Scientist: The target is an endoribonuclease L-PSP family protein from Gammaproteobacteria.

Target sequence: MTIKRIHPSERFCEISIYNGIAYFAGQVPEETLEKNAYEQTKEVLSLIDKLLAEIGSHKGNILNAQIFLADMQDYAQLNQAWDEWVDRSNPPSRATVEAKLAVPEWKVEIVITAAV

Starting nanobody, numbered sequentially along the chain: QVQLVESGGGLVQAGDSLRLSCAASGRTDSIKTMAWFRQAPGKEREFVAAIRWSSDIAYYADSVRGRFTISKDNAKNTVNLRMNSLKSEDTAIYYCAANVGTRLFYFYLGGSADYWGQGTQVTVSS

The predicted pose of the binder on its target:
């Protein structure tokens, strides 16, 4: 019984996989720091797609998404990017809450779990 | 294996500018993020600035934002720190750092570097 770890560093890894379930580190924007929440969410979702592909999965296998917004006034912009991206036949369970994020420029952070 | 060598340190007056340079050599194709740290006598090493190696996206500690500029030259495998409006509290050994990880904010959030330079002294007299 072995935990597989993808892209580890001393403090954390990007993905932990155990018993067919992948647990992702929170994904945050880097290229769109000066952009609005719609653009930051698009970047975060693209990073999620890339990591899913690295482990042989896809967005239709996402089980749960926990979304953190720095400001709930960005909820509509978040949903605009989400609704353009989500697999409408296989949507994940989802929660969205407001939280002060570790870096002031981050408007969104998304944590997922996915089947592998 | 990456080697980092800093240069450009020295003694300057408060209000002056100084430019530090860091030359990277070895397996530099693995580097994703470069950064500057500093350590004043009797203090812990602290983050100064980081830059994504593949782009110009950079992030700064609050204490230097607006005064310091990090930049890179991929052709020369160098990262630079232009320090303007220097203050006596900027006196420290400045270290170049590199990480093979992909996260820009890893250093800002307290992550350790994979590679360190030997440091260059900056002294700002009043």
């Amino acid at each position: 019984m072995t935990i597989k770890r993808i892209h580890p560093s001393e403090r954390f890894c990007e993905i932990s996989i155990y018993n067919g379930i992948a647990y992702f580190a929170g994904q945050v924007p880097e290229e769109t720091l000066e952009k609005n929440a719609y653009e930051q969410t698009k970047e975060v979702l693209s990073l999620i797609d890339k990591l899913l592909a690295e482990i042989g999965s896809h967005k239709g296998n996402i089980l749960n998404a926990q979304i953190f917004l720095a400001d709930m006034q960005d909820y509509a912009q978040l949903n605009q990017a989400w609704d353009e991206w989500v697999d409408r036949s296989n949507p994940p369970s989802r929660a969205t809450v407001e939280a002060k994020l570790a870096v002031p420029e981050w408007k969104v952070e998304i944590v997922i779990t996915a089947a592998v | 294996q990456v080697q980092l060598v800093e240069s450009g340190g020295g003694l300057v007056q408060a209000g002056d500018s100084l430019r530090l340079s860091c030359a990277a050599s070895g397996r530099t194709d693995s580097i994703k993020t470069m950064a500057w740290f500093r350590q004043a006598p009797g203090k812990e090493r602290e983050f100064v600035a980081a830059i994504r190696w593949s782009s110009d996206i950079a992030y700064y500690a609050d204490s230097v934002r607006g005064r310091f500029t990090i930049s890179k030259d991929n052709a020369k495998n160098t990262v630079n720190l232009r320090m303007n409006s220097l203050k006596s509290e900027d006196t420290a050994i400045y270290y170049c750092a590199a990480n093979v990880g992909t996260r820009l904010f890893y250093f800002y959030l307290g992550g350790s570097a994979d590679y360190w330079g030997q440091g260059t002294q900056v002294t700002v007299s009043s």

Colleague: All structures and binding outcomes here are predictions, and none rests on an experiment.

Scientist: With the starting nanobody as the template, what do N99S and F105Y in CDR3 do?

Colleague: Predicted affinity decreases, so the template stays. Binder N99 has no steady contact, while F105 nestles against target E30, L33, V103 and W106. The variant cannot be placed reliably, which leaves open whether the added hydroxyl at 105 or the change at 99 is responsible.

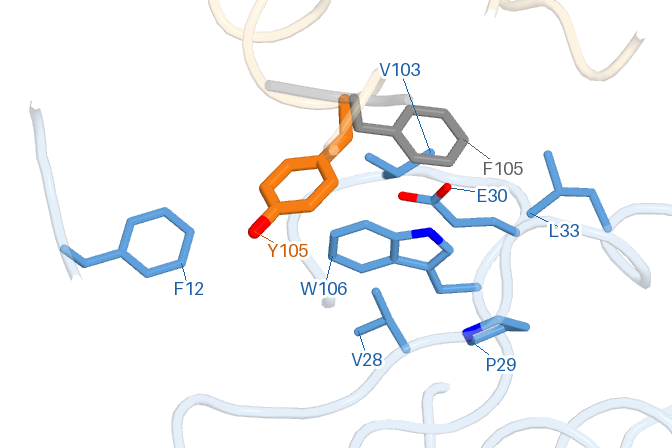
Binder F105Y near target E30, L33, V103 and W106, with the old side chain gray, the new one orange and target residues blue. In every panel, a dashed line is a polar contact in that particular model; the text goes by what most predictions agree on, which may be fewer bonds.

Scientist: What about R52K in CDR2 with Y106H in CDR3?

Colleague: The modelled interface improves, and this variant becomes the template. Lysine keeps the positive charge and the salt bridges to target E30 and E31. Binder Y106 rests against target S9 and F12, whereas the smaller histidine finds no steady partner. These contacts don't explain the gain.

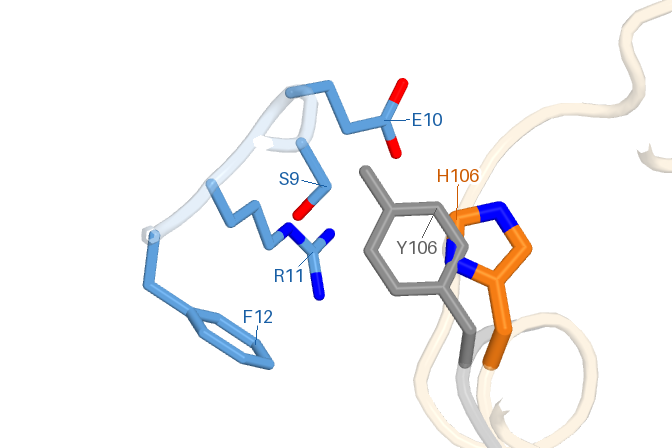
Binder Y106H beside target S9, E10, R11 and F12.

Scientist: How does a variant with K52N, R103Y and Y108W fare?

Colleague: Computed binding goes down sharply, and no reliable pose emerges. In the template, binder K52 pairs with target E30 and E31, and Y108 touches target V103. Binder R103 lies against target F12, forms a salt bridge with E14 and hydrogen-bonds to the G26 backbone. Removing positive charges from this acidic surface is a plausible cause, though the bulkier tryptophan could contribute.

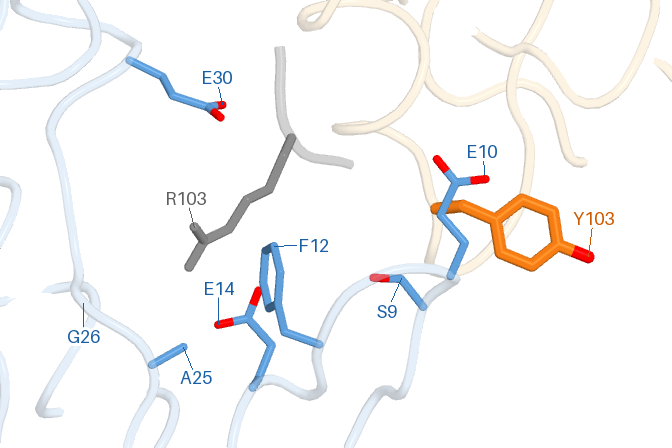
Binder R103Y overlaid on the template's pose, near target F12, E14, G26 and E30.

Scientist: And R103H together with F105M?

Colleague: The pair is computed to be strongly unfavorable, with no dependable pose. Histidine is shorter than arginine and mostly neutral, so it probably cannot maintain the salt bridge to target E14. Methionine puts a flexible chain where a flat ring meets target V103 and W106. Either could matter, and the template is unchanged.

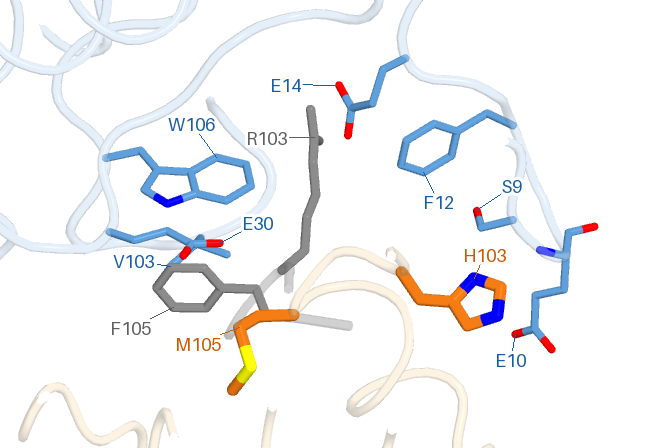
Binder R103H and F105M overlaid on the template's pose, near target F12, E14, V103 and W106.

Scientist: What happens with T102D, L104I and Y108L, all in CDR3?

Colleague: Predicted affinity increases, and all three carry forward. Binder 102 only grazes target E30 before and after, and I104 retains leucine's packing and backbone hydrogen bond to E30. L108 has less contact with target V103 than the tyrosine does.

The larger shift is in binder R103. It leaves target F12 and G26, gains a hydrogen bond to the V28 backbone, and settles against E30 with a salt bridge. That may outweigh these losses and the lost backbone bond from binder G110 to target R11, but no single replacement can take the credit.

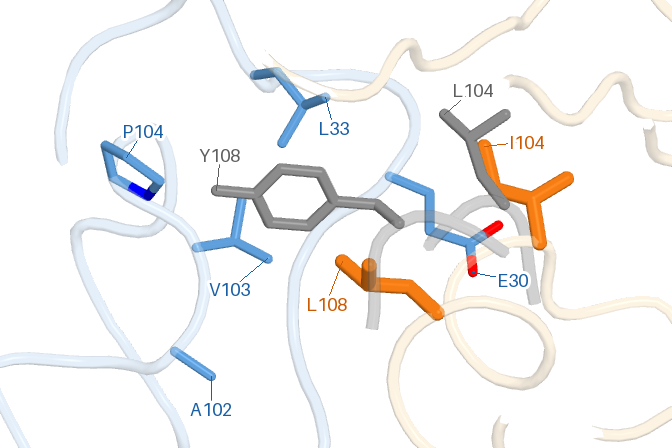
Binder L104I and Y108L near target E30, L33 and V103.

Scientist: Suppose we take I104V and H106Y.

Colleague: The modelled interface deteriorates, so neither is kept. Valine preserves the contacts with target E30. In this template binder H106 touches target F12 and hydrogen-bonds to E14, and tyrosine does the same while also leaning on E14. Binder R103 loses its contact with target L47, which may contribute, but the replaced residues' own contacts offer no explanation.

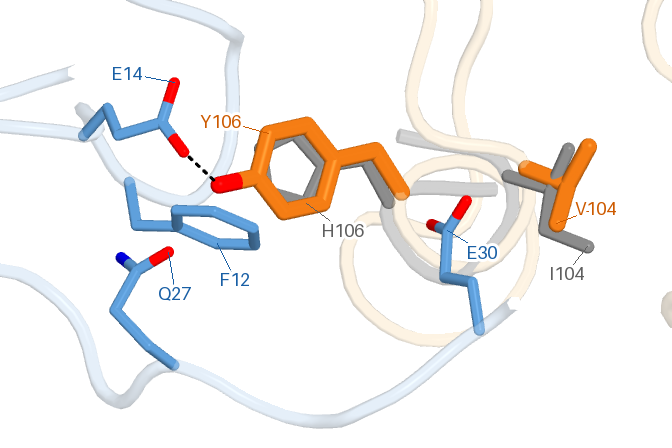
Binder H106Y and I104V near target F12, E14, Q27 and E30.

Scientist: What is predicted for R103E with G110W?

Colleague: A large decrease in affinity, with no trustworthy pose. Binder R103 reaches target V28, E30 and L47, and a glutamate there would likely repel E30. Binder G110 only brushes target R11 and F12, but tryptophan could crowd them or restrict the loop's backbone. The effects can't be separated, and the template stands.

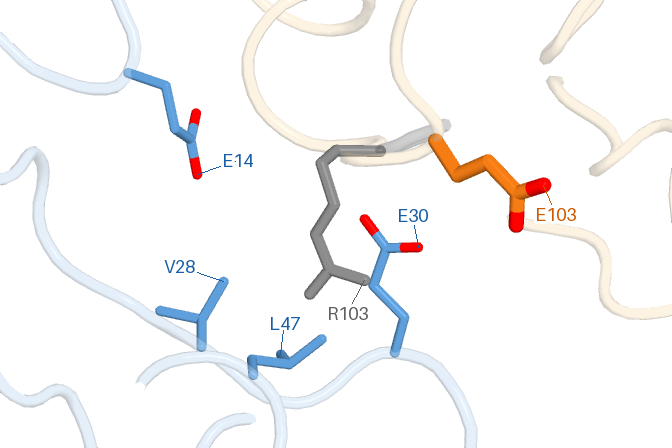
Binder R103E overlaid on the template's pose, near target E14, V28, E30 and L47.

Scientist: How about two serines in CDR3, G101S and G111S?

Colleague: Computed binding is essentially unchanged, and so is the template. Binder 101 has no steady contact as either residue. S111 turns a glancing contact with target R11 into a hydrogen bond, but such a bond may gain little over bonding to water.

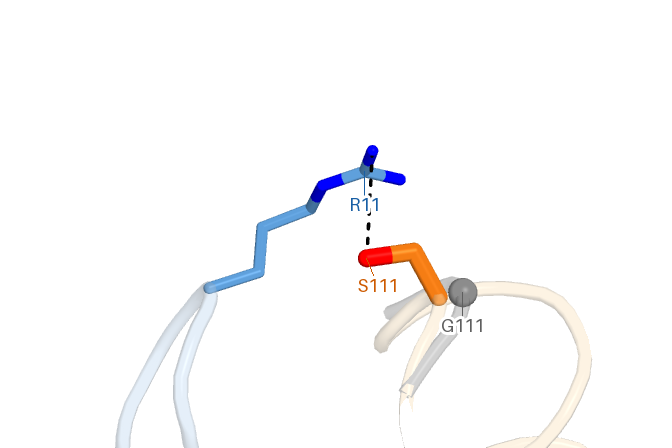
Binder G111S beside target R11.

Scientist: What do I57V in CDR2 and F105Y do?

Colleague: Predicted affinity stays about level, so we keep the template. Valine touches target E31 as isoleucine does. Binder Y105 retains the backbone bond to target E30, but its ring moves from L33, V103 and W106 to F12 and E14, and it hydrogen-bonds to Q27.

Meanwhile, binder Y59 trades target V103 and E105 for E30, binder K52 adds packing against target E31, and binder H106 adds packing against target E14. The gains and losses may roughly cancel.

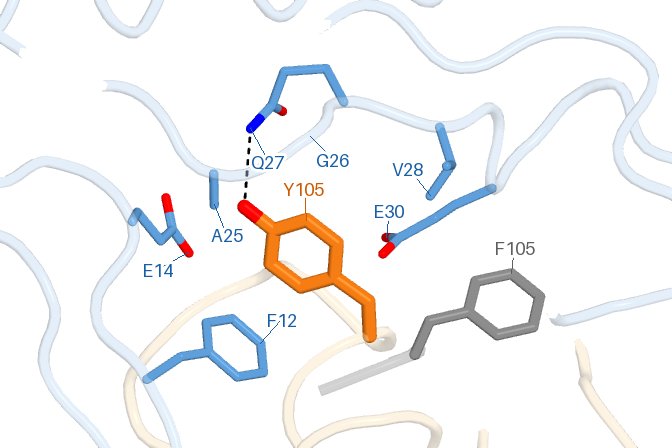
Binder F105Y near target F12, E14, Q27 and E30.

Scientist: And the neighboring replacements I104H and F105Q?

Colleague: The modelled interface deteriorates badly, leaving no credible pose, and both are dropped. Binder I104 and F105 each make a backbone hydrogen bond to target E30, and the ring covers L33, V103 and W106. Making both side chains polar may remove the packing that holds this stretch of backbone in place.

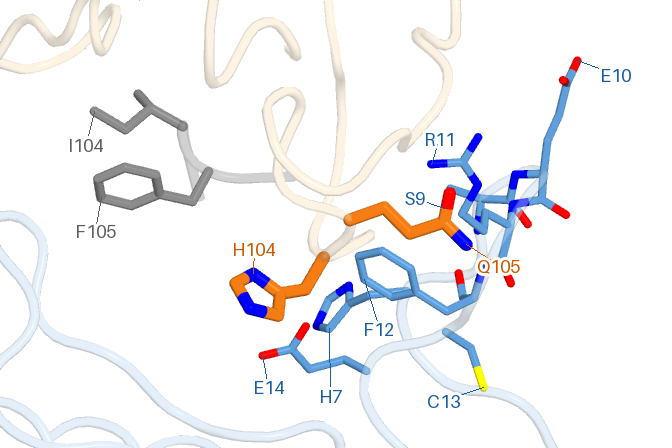
Binder F105Q and I104H overlaid on the template's pose, near target S9, R11, F12 and E14.

Scientist: What comes of A58T in CDR2 with G111S?

Colleague: The combination is computed to be neutral, and the template remains. Neither alanine nor threonine at binder 58 engages the target steadily. S111 merely skims target R11, as glycine does, so the serine's earlier hydrogen bond looks unreliable.

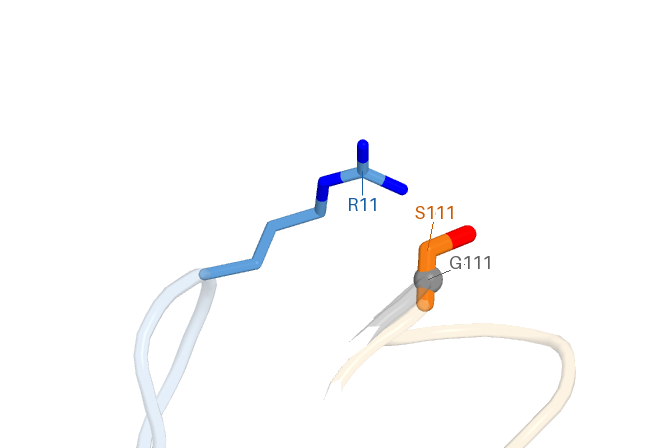
Binder G111S next to target R11.

Scientist: What if G101S is paired with F105Y?

Colleague: Computed binding goes up, giving a new template. Binder S101 now lightly touches target E14. Y105 again moves from the hydrophobic patch to target F12 and E14, keeps its backbone bond to E30, and this time hydrogen-bonds to E14 as well as Q27. Binder H106 gains a hydrogen bond to target S9 and packing against E14, while binder Y59 again exchanges target V103 and E105 for E30.

Each replacement has appeared with other partners without a predicted gain, so the benefit seems to depend on context. Serine may steady a loop shape that suits the tyrosine.

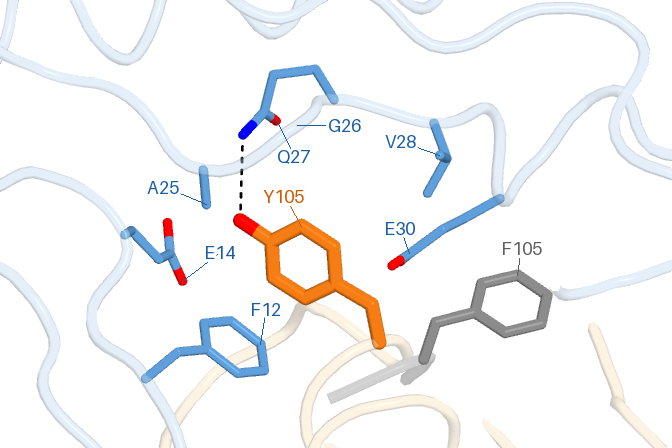
Binder F105Y among target F12, E14, Q27 and E30.

Scientist: Further along CDR3, how do G111R and S112G behave?

Colleague: Predicted affinity decreases steeply, and the template is retained. Binder R111 presses against target R11, bringing like charges together, and G112 gives up most of serine's contact with target E10. Binder Y105 also loses its packing against target E14 and its bond to Q27. Some packing appears elsewhere, such as binder L109 against target F12, but repulsion and a disturbed loop plausibly outweigh it.

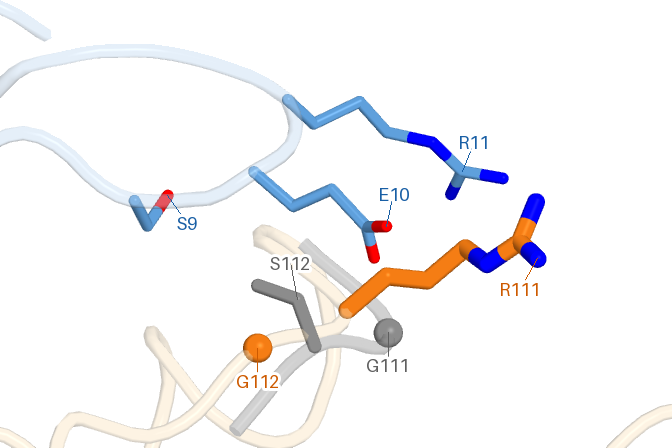
Binder G111R and S112G near target S9, E10 and R11.

Scientist: What about the smaller side chains of F107L and L108V?

Colleague: They are computed to be favorable, and both join the template. Binder 107 has no steady contact either way. L108 grazes target V103 and W106, and valine grazes only V103. The gains are in CDR2, where binder I57 reaches target L33, and binder Y59 reaches target V103 and W106. Less bulk in CDR3 may let CDR2 settle onto that hydrophobic patch.

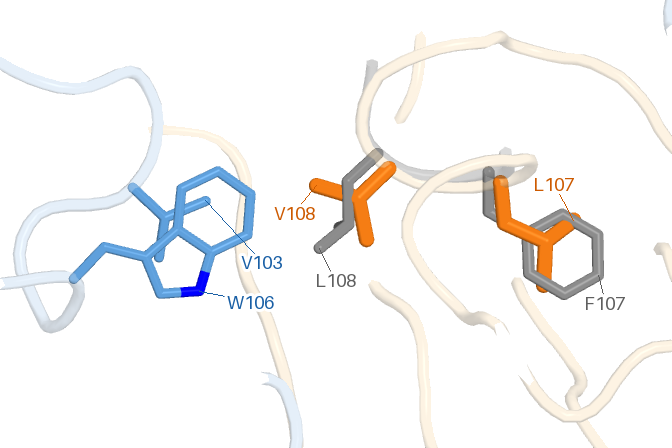
Binder L108V and F107L near target V103 and W106.

Scientist: How does the design respond to Y59F and Y105H?

Colleague: Computed binding goes down, so both tyrosines stay. Binder F59 still meets target E30, L33 and W106, but it loses V103 and, lacking a hydroxyl, the hydrogen bond to the E30 backbone. H105 keeps target F12 and the bonds to E14 and E30, but loses the bond to Q27 and the packing against E14.

Binder H106 also stops packing against target E14, and a new salt bridge from binder R103 to that glutamate apparently doesn't compensate. The reach of either tyrosine could be what matters.

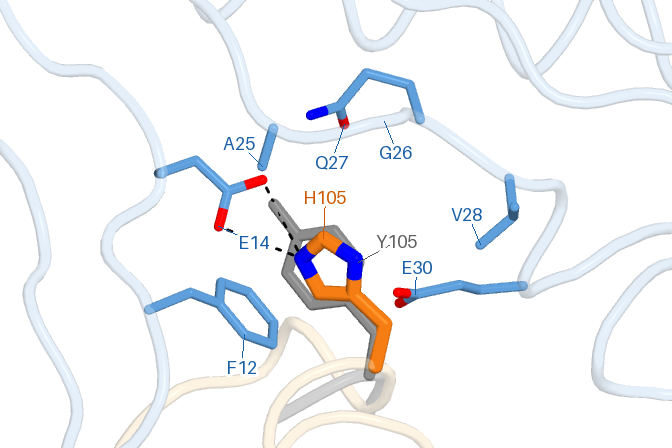
Binder Y105H near target F12, E14, Q27 and E30.

Scientist: And a variant with K52Q, I104L and L109I?

Colleague: Predicted affinity decreases greatly, and the pose becomes uncertain, so the template holds. Glutamine cannot reproduce the salt bridges from binder K52 to target E30 and E31. Binder L109 touches target W106 and makes a backbone bond to R11, which isoleucine's branching might disturb. Leucine at binder 104 already fits against target E30 in the starting design, so the lost charge or the change at 109 seems the likelier cause.

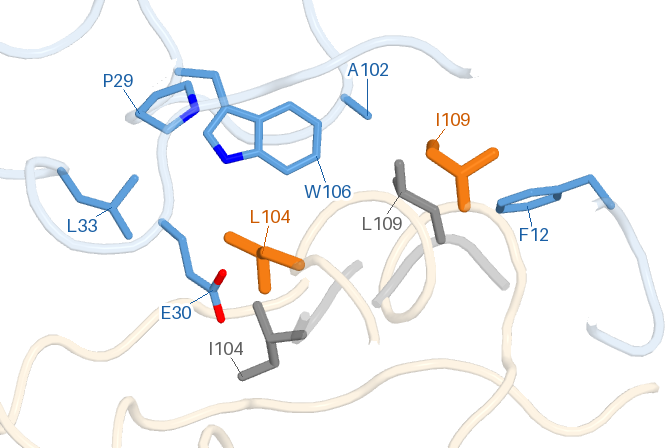
Binder L109I and I104L near target F12, E30, L33 and W106.

Scientist: Which design comes out best overall?

Colleague: The current template, which carries R52K, G101S, T102D, L104I, F105Y, Y106H, F107L and Y108V. Its interface is modelled with confidence, and its predicted binding is far better than the starting nanobody's.

Its sequence is: QVQLVESGGGLVQAGDSLRLSCAASGRTDSIKTMAWFRQAPGKEREFVAAIKWSSDIAYYADSVRGRFTISKDNAKNTVNLRMNSLKSEDTAIYYCAANVSDRIYHLVLGGSADYWGQGTQVTVSS

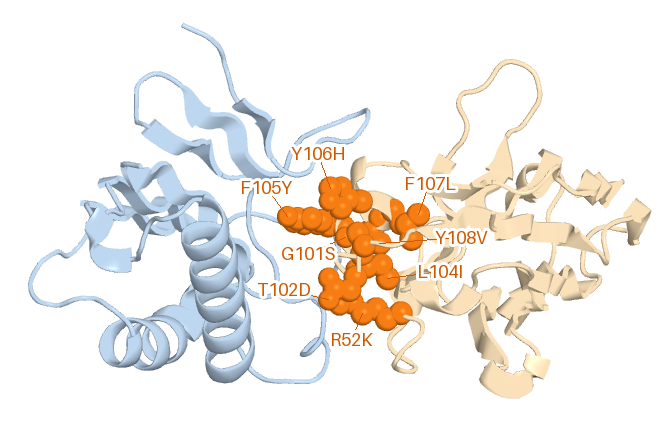
The final complex, with the target pale blue, the binder pale orange and side chains that differ from the start as orange spheres.

Scientist: So what does this target want from a binder?

Colleague: The predictions favor a binder built around target E30. Positive side chains at binder 52 and 103 pair with it, K52 also reaches target E31, and binder 104 and 105 hold it through backbone hydrogen bonds. An aliphatic residue suits binder 104, with isoleucine in the best design.

Around target F12, E14 and Q27, they favor rings that can hydrogen-bond: histidine at binder 106 and, alongside S101, tyrosine at 105. The hydrophobic patch of target L33, V103 and W106 is covered by binder I57, Y59 and L109, with modest side chains at 107 and 108. Y59 and L109 also bond to target E30 and R11 respectively, and framework R65 pairs with target E105.

The predictions argue against removing the charge at binder 52 or 103, making both 104 and 105 polar and non-hydrophobic as in I104H with F105Q, adding bulk at 110, or placing a positive charge beside target R11. Each of these appears only alongside other replacements, so its individual cost remains an inference.